Editing a minibinder against a zinc ribbon protein

The binder covers a surface of a zinc ribbon protein from Pseudomonadota where loops, strands and a short stretch of helix present aromatic, aliphatic and positively charged side chains. None of these binders has been made or tested, so every structure and binding effect described is a prediction.

Target sequence: MMIPKNGSHVTAPFVSRYLIAHACFACRRSWKLPVLFGGVGEGGRSCPACGGGLCLMGRSFKAPKRTDVAQWRKVEALWRRGYRFWSYRSHPGAEPLPATLKEVSGFLRRNPDHPMRLKPARAAAGWR

Starting minibinder, 73 residues: NEKAYKDLMELLKQASPGLITEKQAKRVIRMFFKGLKKGMFPDDIIMMVIEEIEQYVAYNKANPGVDDDEEDQ

Predicted complex (target, then binder):
């Protein structure tokens, strides 16, 4: 018997209707979990498979195959630049996220104010 | 909109007052209504709210005891 993924957590107390993808960049796995505030550092929880930190991705995140290292590196690069993976339906004119790692730098340069990008660490350092 | 507002209140209830400040909570509320005014889909607004709360929680963890006299908007 294997560990139930995402949503099967023993206690999911408060916003259970919102299961959200979390990623472990250490072992390239994804887990859909309810939001649990207060456990958040780099995504709040430990990866059930390896104990690494989980990063909150977004409801539209589709995890690459675990063995697709290039895609995982692309996703991590975007995430660390403040990108989150929510729906484009509220932002139909926004450029789609890049398909490959090589395209990330050009994508970032073309999109200094992309709707999928969180504003720079306003909560952490004040607005800049 | 009514359902999304209920979701917002539940999120704030769980995060405030222990994990985020009152000023941060008010900013989240303003963010919610700005999203509605822009015509965003409610589920997308709630996702943005969740991310904003996560950022405030992380900031407060890194800066315990600091009363946030942070600027508006």
């Amino acid at each position: 018997m294997m560990i139930p993924k995402n949503g099967s957590h023993v206690t999911a107390p408060f916003v259970s209707r919102y299961l959200i993808a979390h990623a472990c960049f250490a072992c390239r796995r994804s887990w859909k979990l309810p939001v649990l505030f207060g456990g958040v550092g780099e995504g709040g929880r430990s990866c059930p498979a390896c104990g690494g930190g989980l990063c909150l991705m977004g409801r539209s995140f589709k995890a690459p195959k675990r063995t697709d290292v290039a895609q995982w590196r692309k996703v991590e690069a975007l995430w660390r630049r403040g990108y989150r993976f929510w729906s484009y339906r509220s932002h139909p004119g926004a450029e789609p996220l890049p398909a490959t790692l090589k395209e990330v730098s050009g994508f970032l340069r073309r999109n200094p104010d992309h709707p999928m990008r969180l504003k720079p660490a306003r909560a952490a350092a004040g607005w800049r | 909109n009514e359902k999304a507002y209920k979701d917002l209140m539940e999120l704030l209830k769980q995060a405030s007052p222990g994990l985020i400040t009152e000023k941060q909570a008010k900013r989240v509320i303003r963010m919610f209504f700005k999203g509605l005014k822009k015509g965003m889909f409610p589920d997308d607004i709630i996702m943005m709210v969740i991310e904003e709360i996560e950022q405030y929680v992380a900031y407060n963890k890194a800066n315990p005891g600091v009363d946030d006299d942070e600027e508006d908007q």

Each variant is built on the best design so far, initially this one, and compared with it.

1. Problem: Binder Asp7, in helix 1, forms a salt bridge with target Arg17 and a hydrogen bond with Tyr18. Binder Arg27, in helix 2, lies against the like charge of target Arg122. What does D7Y+R27E do? Solution: The variant scores below the start and is dropped. It has no reliable predicted placement on the target. Losing the Asp7 salt bridge is a plausible cause, but the two edits cannot be separated.

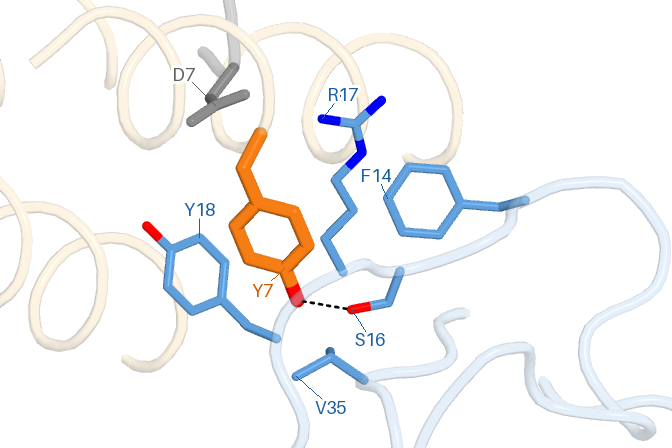
D7Y near target Arg17 and Tyr18, with the old side chain gray, the new one orange and target residues blue. Dashes in these pictures mark polar contacts in a single prediction; only those that persist from model to model count as bonds in the text.

2. Problem: Binder Glu10, in helix 1, rests on target Phe14, while binder Glu70, in the tail, has no lasting partner. How does E10S+E70N fare? Solution: It scores about level with the start, which stays. Ser10 hydrogen-bonds to the Phe14 backbone, and Asn70 remains free. The binder shifts, gaining contacts at target Val35 and Leu36 but losing some at Trp86 and Ser90, probably an even trade.

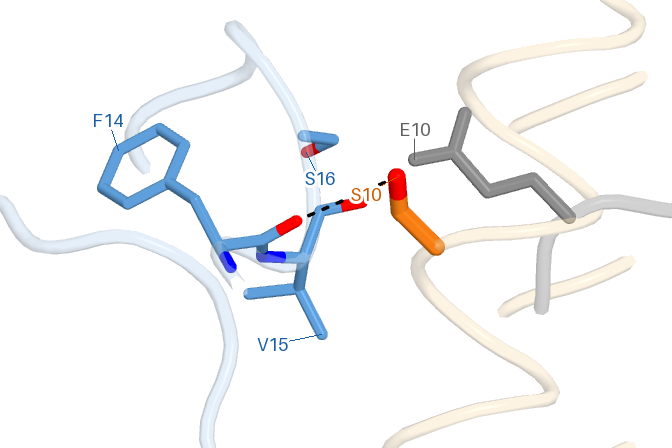
E10S beside target Phe14, Val15 and Ser16.

3. Problem: Binder Met47, in helix 3, lies against target Ile20, Gly58 and Arg59. What follows from M47D? Solution: This variant scores far above the start and becomes the best design so far. Asp47 hydrogen-bonds to the backbone of target Arg59 and touches Trp86, while binder Asp43 adds a backbone hydrogen bond to Arg59. The site likely suits a carboxylate, which accepts hydrogen bonds far better than methionine and complements the nearby positive charge.

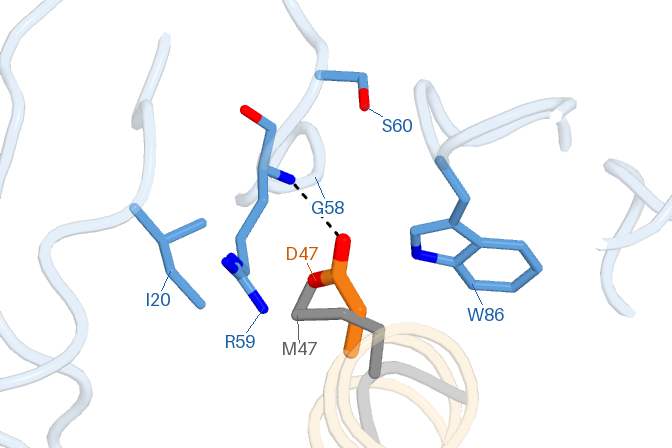
M47D among target Ile20, Gly58, Arg59 and Trp86.

4. Problem: Binder Lys13, in helix 1, makes no consistent contact with the target. Does K13T matter? Solution: The design scores about the same, and the edit is not kept. Thr13 finds no partner either, which probably explains the indifference.

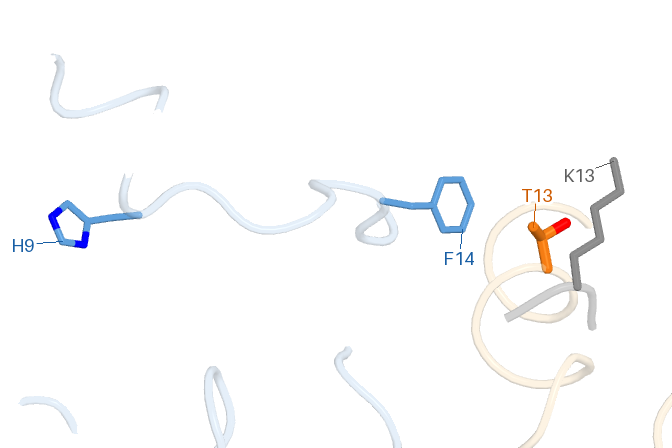
K13T with target His9 and Phe14.

5. Problem: In binder helix 1, Lys13 is free and Ala15 only grazes target Phe37. Where does K13H+A15M land? Solution: It roughly ties with the best design so far and is set aside. His13 stays free, and Met15 settles against Phe37, but binder Gln14 loses its hold on that residue. One contact may simply replace another.

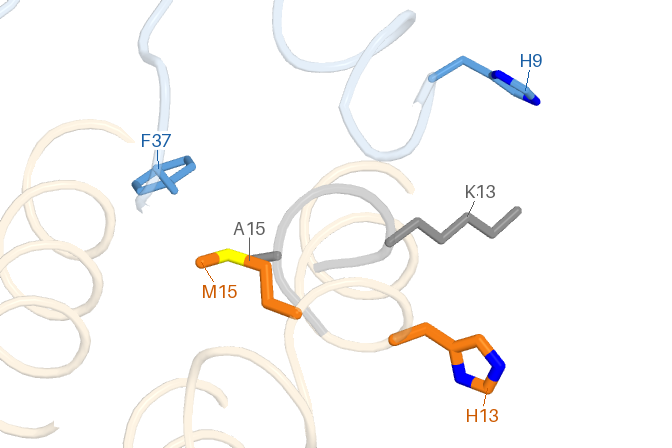
A15M and K13H with target Phe37 and His9.

6. Problem: In binder helix 3, Glu51 forms a salt bridge with target Arg84 and touches Trp86, while Tyr59 brushes target Trp127 and Arg128. What comes of E51A+Y59F? Solution: The pair scores above the best design so far and is carried forward. Ala51 fits against target Arg84, Trp86 and Leu118, and Phe59 lightly meets target Arg122. Binder Asp7 loses its salt bridge too. A small nonpolar residue may suit the surroundings of Trp86 better than a glutamate that must shed water, though neither edit is tested alone.

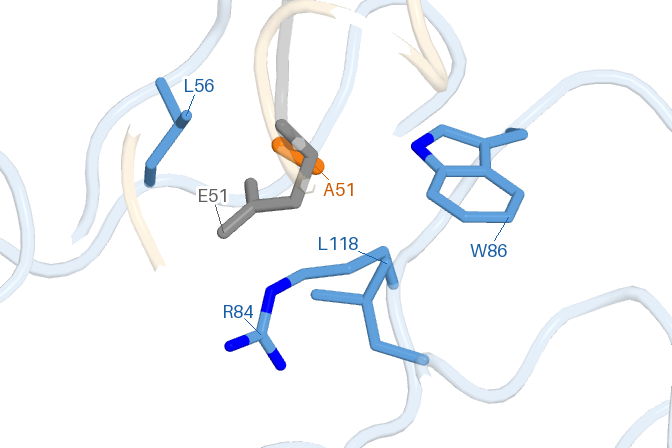
E51A among target Leu56, Arg84, Trp86 and Leu118.

7. Problem: Binder Asp47 touches target Gly58, Arg59 and Trp86 and bonds to the Arg59 backbone. Further along helix 3, binder Glu54 lies against target Glu42, Gly43 and Leu56. How does D47E+E54A compare? Solution: It scores above the best design so far, and both edits stay. Glu47 keeps the backbone bond and adds a salt bridge with Arg59, while Ala54 makes only faint contact. The binder shifts, and its Asp7 salt bridge returns. Longer reach at position 47 may help, as may removing an acid beside target Glu42.

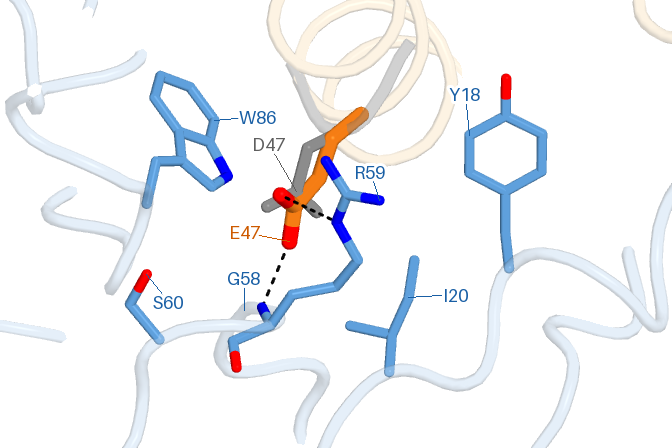
D47E with target Gly58, Arg59 and Trp86.

8. Problem: In the binder's tail, Asp68 skims target Arg122 and Asp69 has no stable contact. What is the effect of D68F+D69R? Solution: The variant scores on a par with the best design so far and is not adopted. Phe68 rests on target Ala121, and Arg69 makes a backbone-to-backbone hydrogen bond with Arg122. Repulsion between the arginines, or the cost of ordering a tail, may offset these gains.

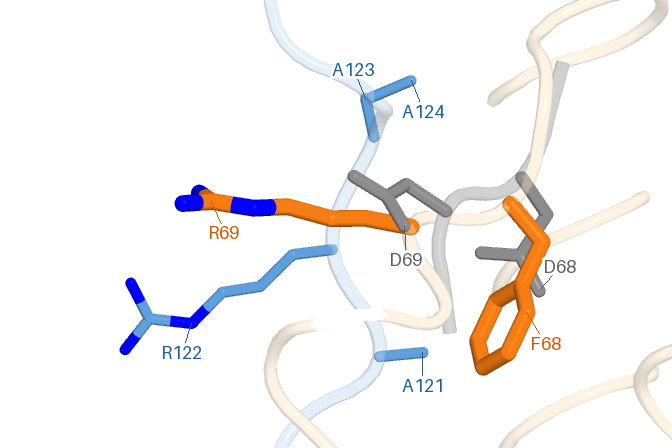
D68F and D69R along target Ala121, Arg122 and Ala124.

9. Problem: Binder Phe41, in the loop before helix 3, lies on target Arg89 and Ser90, with a backbone hydrogen bond to the latter. Binder Asp68 just reaches target Arg122. What about F41Y+D68F? Solution: It scores much the same, so neither edit is retained. Tyr41 repeats the phenylalanine's contacts, and Phe68 has no steady partner. The added hydroxyl seems to contribute little.

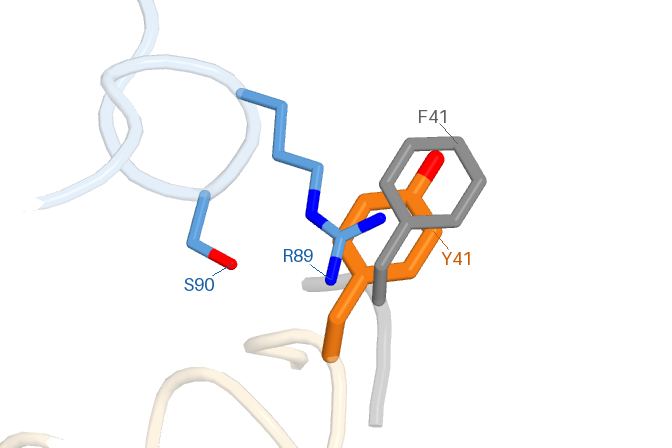
F41Y beside target Arg89 and Ser90.

10. Problem: Binder Glu47 holds target Arg59 by a salt bridge and a hydrogen bond to its backbone, while binder Asp69 is free. How does E47T+D69F turn out? Solution: It scores far below the best design so far and is discarded. No dependable bound arrangement emerges. Threonine is short and uncharged, so losing the Arg59 pairing is the likelier cause, though the tail edit may contribute.

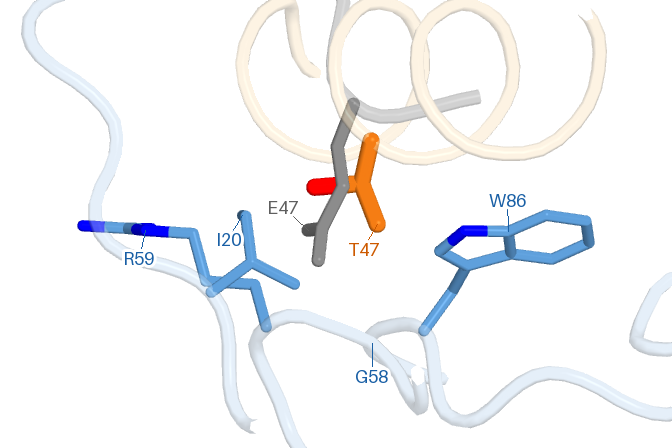
E47T with target Ile20, Gly58, Arg59 and Trp86.

11. Problem: Binder Phe41 covers target Arg89 and Ser90, and binder Glu47 pairs with target Arg59. What happens with F41N+E47R? Solution: The result scores far below the best design so far, and both edits are dropped. The binder's placement becomes uncertain. Arg47 would probably repel Arg59, and asparagine removes an aromatic ring from the loop, so either edit or both could be responsible.

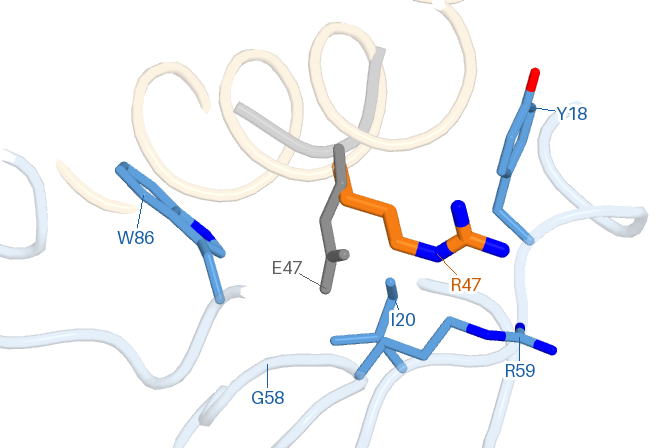
E47R with target Tyr18, Arg59 and Trp86.

12. Problem: Binder Met31, in helix 2, and Glu52, in helix 3, each make slight contact with target Leu118. Does M31Y+E52K change the ranking? Solution: The two designs score about equally, and the earlier one stays. Both new side chains lean on Leu118, and Lys52 hydrogen-bonds to the backbone of target Lys119. Binder Phe59 loses contact with target Ala123, which may cancel the gain.

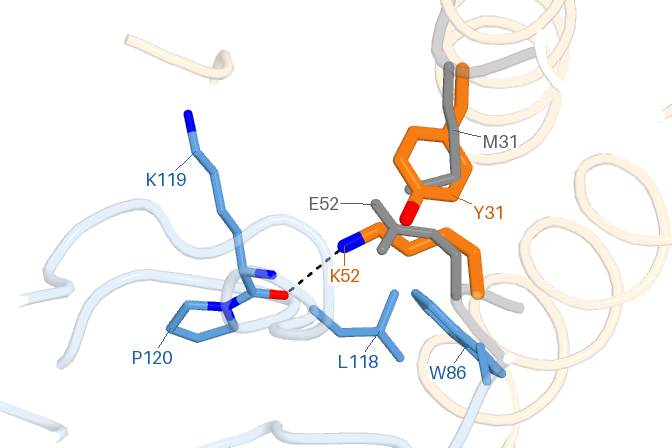
M31Y and E52K near target Leu118 and Lys119.

13. Problem: In binder helix 3, Ile50 nestles among target Tyr18, Ile20 and Val35. Binder Gln55 touches target Leu118 and Pro120 and hydrogen-bonds to the Lys119 backbone. Where does I50N+Q55M rank? Solution: It scores far below the best design so far and is rejected. In a shifted pose, Asn50 keeps Val35 and bonds to the backbone of target Leu36 but leaves Tyr18 and Ile20. Met55 only grazes Leu118, and binder Leu11 leaves target Phe37. A polar amide probably suits the hydrophobic patch poorly, and methionine cannot replace glutamine's hydrogen bond, but their shares of the loss are unknown.

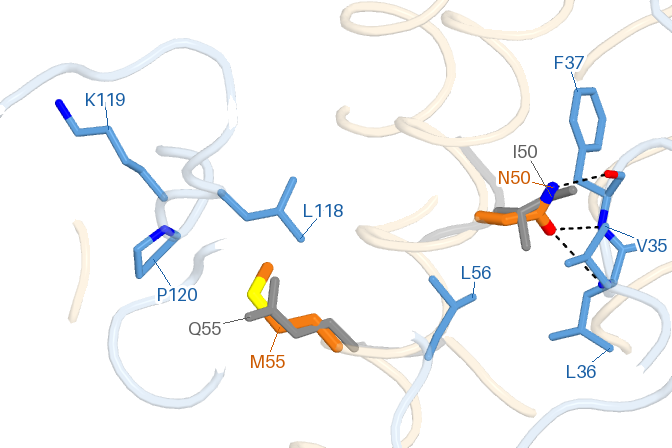
I50N and Q55M near target Val35, Leu36, Leu118 and Lys119, with the old binder laid onto the new pose.

14. Problem: Binder Phe41 sits on target Arg89 and Ser90, and binder Glu52 brushes target Leu118. What does F41Y+E52R bring? Solution: It scores about even with the best design so far and is not kept. Tyr41 again preserves the loop contacts. Arg52, like lysine before it, reaches Leu118 and the backbone of target Lys119 while binder Phe59 loses target Ala123, suggesting the same trade.

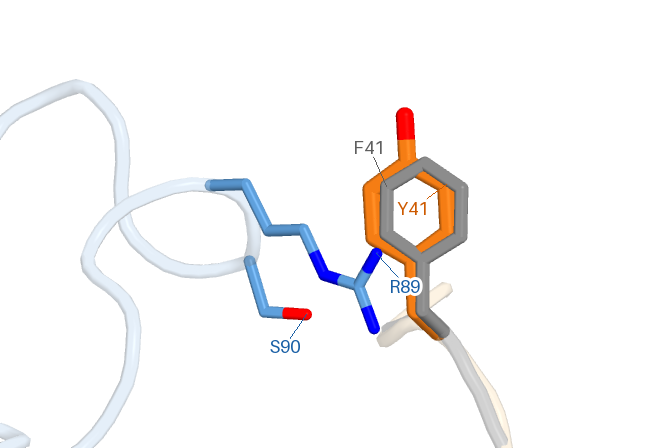
F41Y against target Arg89 and Ser90.

15. Problem: Binder Glu47 engages both the side chain and backbone of target Arg59. Binder Val57, also in helix 3, skims target Phe37 and Gly38. How does E47D+V57F do? Solution: This pair scores below the best design so far and is dropped. Phe57 rests on Gly38. Asp47 keeps the backbone bond, but neither it nor binder Asp44 now forms a salt bridge with Arg59. Together with variant 7, this suggests that glutamate's extra length matters, although both comparisons include a second edit.

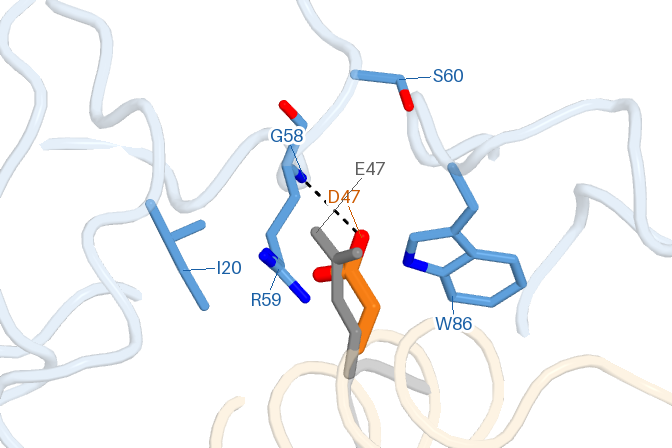
E47D beside target Gly58, Arg59 and Trp86.

16. Problem: Binder Asp68, in the tail, has only a glancing contact with target Arg122. What results from D68Y? Solution: The variant scores about the same as the best design so far and is left aside. Tyr68 merely brushes target Arg122 and Ala123, probably too lightly to matter.

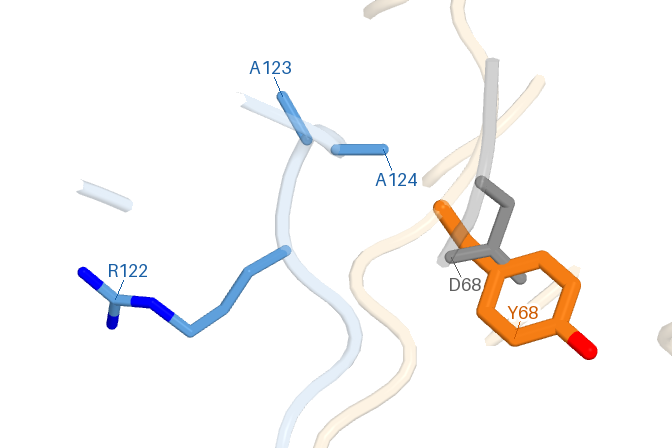
D68Y near target Arg122, Ala123 and Ala124.

The best design overall is variant 7, which carries M47E+E51A+E54A+Y59F relative to the start. It scores far above the starting design, and its interface is predicted with confidence.

Final sequence: NEKAYKDLMELLKQASPGLITEKQAKRVIRMFFKGLKKGMFPDDIIEMVIAEIAQYVAFNKANPGVDDDEEDQ

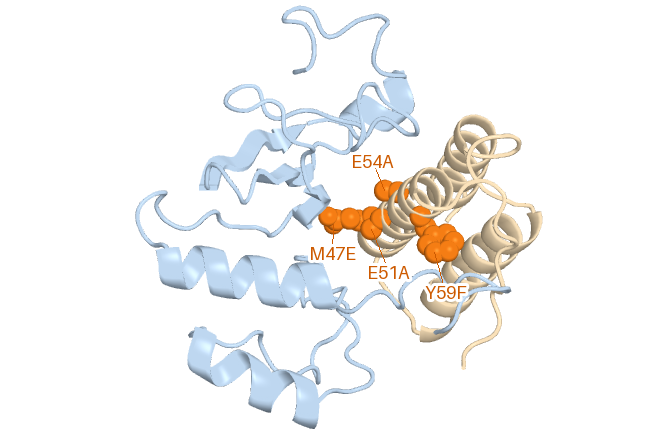
The final complex, with the target pale blue, the binder pale orange and side chains that differ from the start as orange spheres.

The predictions favor, above all, an acid at binder position 47, facing target Arg59. Aspartate reaches that residue's backbone, and glutamate appears preferable because it also forms a salt bridge. Along the same helix they favor hydrophobic Ile50 against target Tyr18, Ile20 and Val35, hydrogen-bonding Gln55 at target Lys119, alanines at 51 and 54, and phenylalanine at 59, although the evidence for each comes from paired edits.

Around that helix, the modelled interface uses binder Asp7 against target Arg17, binder Asp44 against target Arg59 and Arg89, and nonpolar binder Leu11, Leu19 and Ile53 around target Phe37. Either phenylalanine or tyrosine serves at binder position 41. The predictions disfavor variants that put threonine or arginine at 47, replace Ile50 and Gln55 together, or lose Asp7 alongside Arg27. They show little preference at position 13 or in the tail, and added contacts at the edge of the interface bring no clear gain in predicted binding.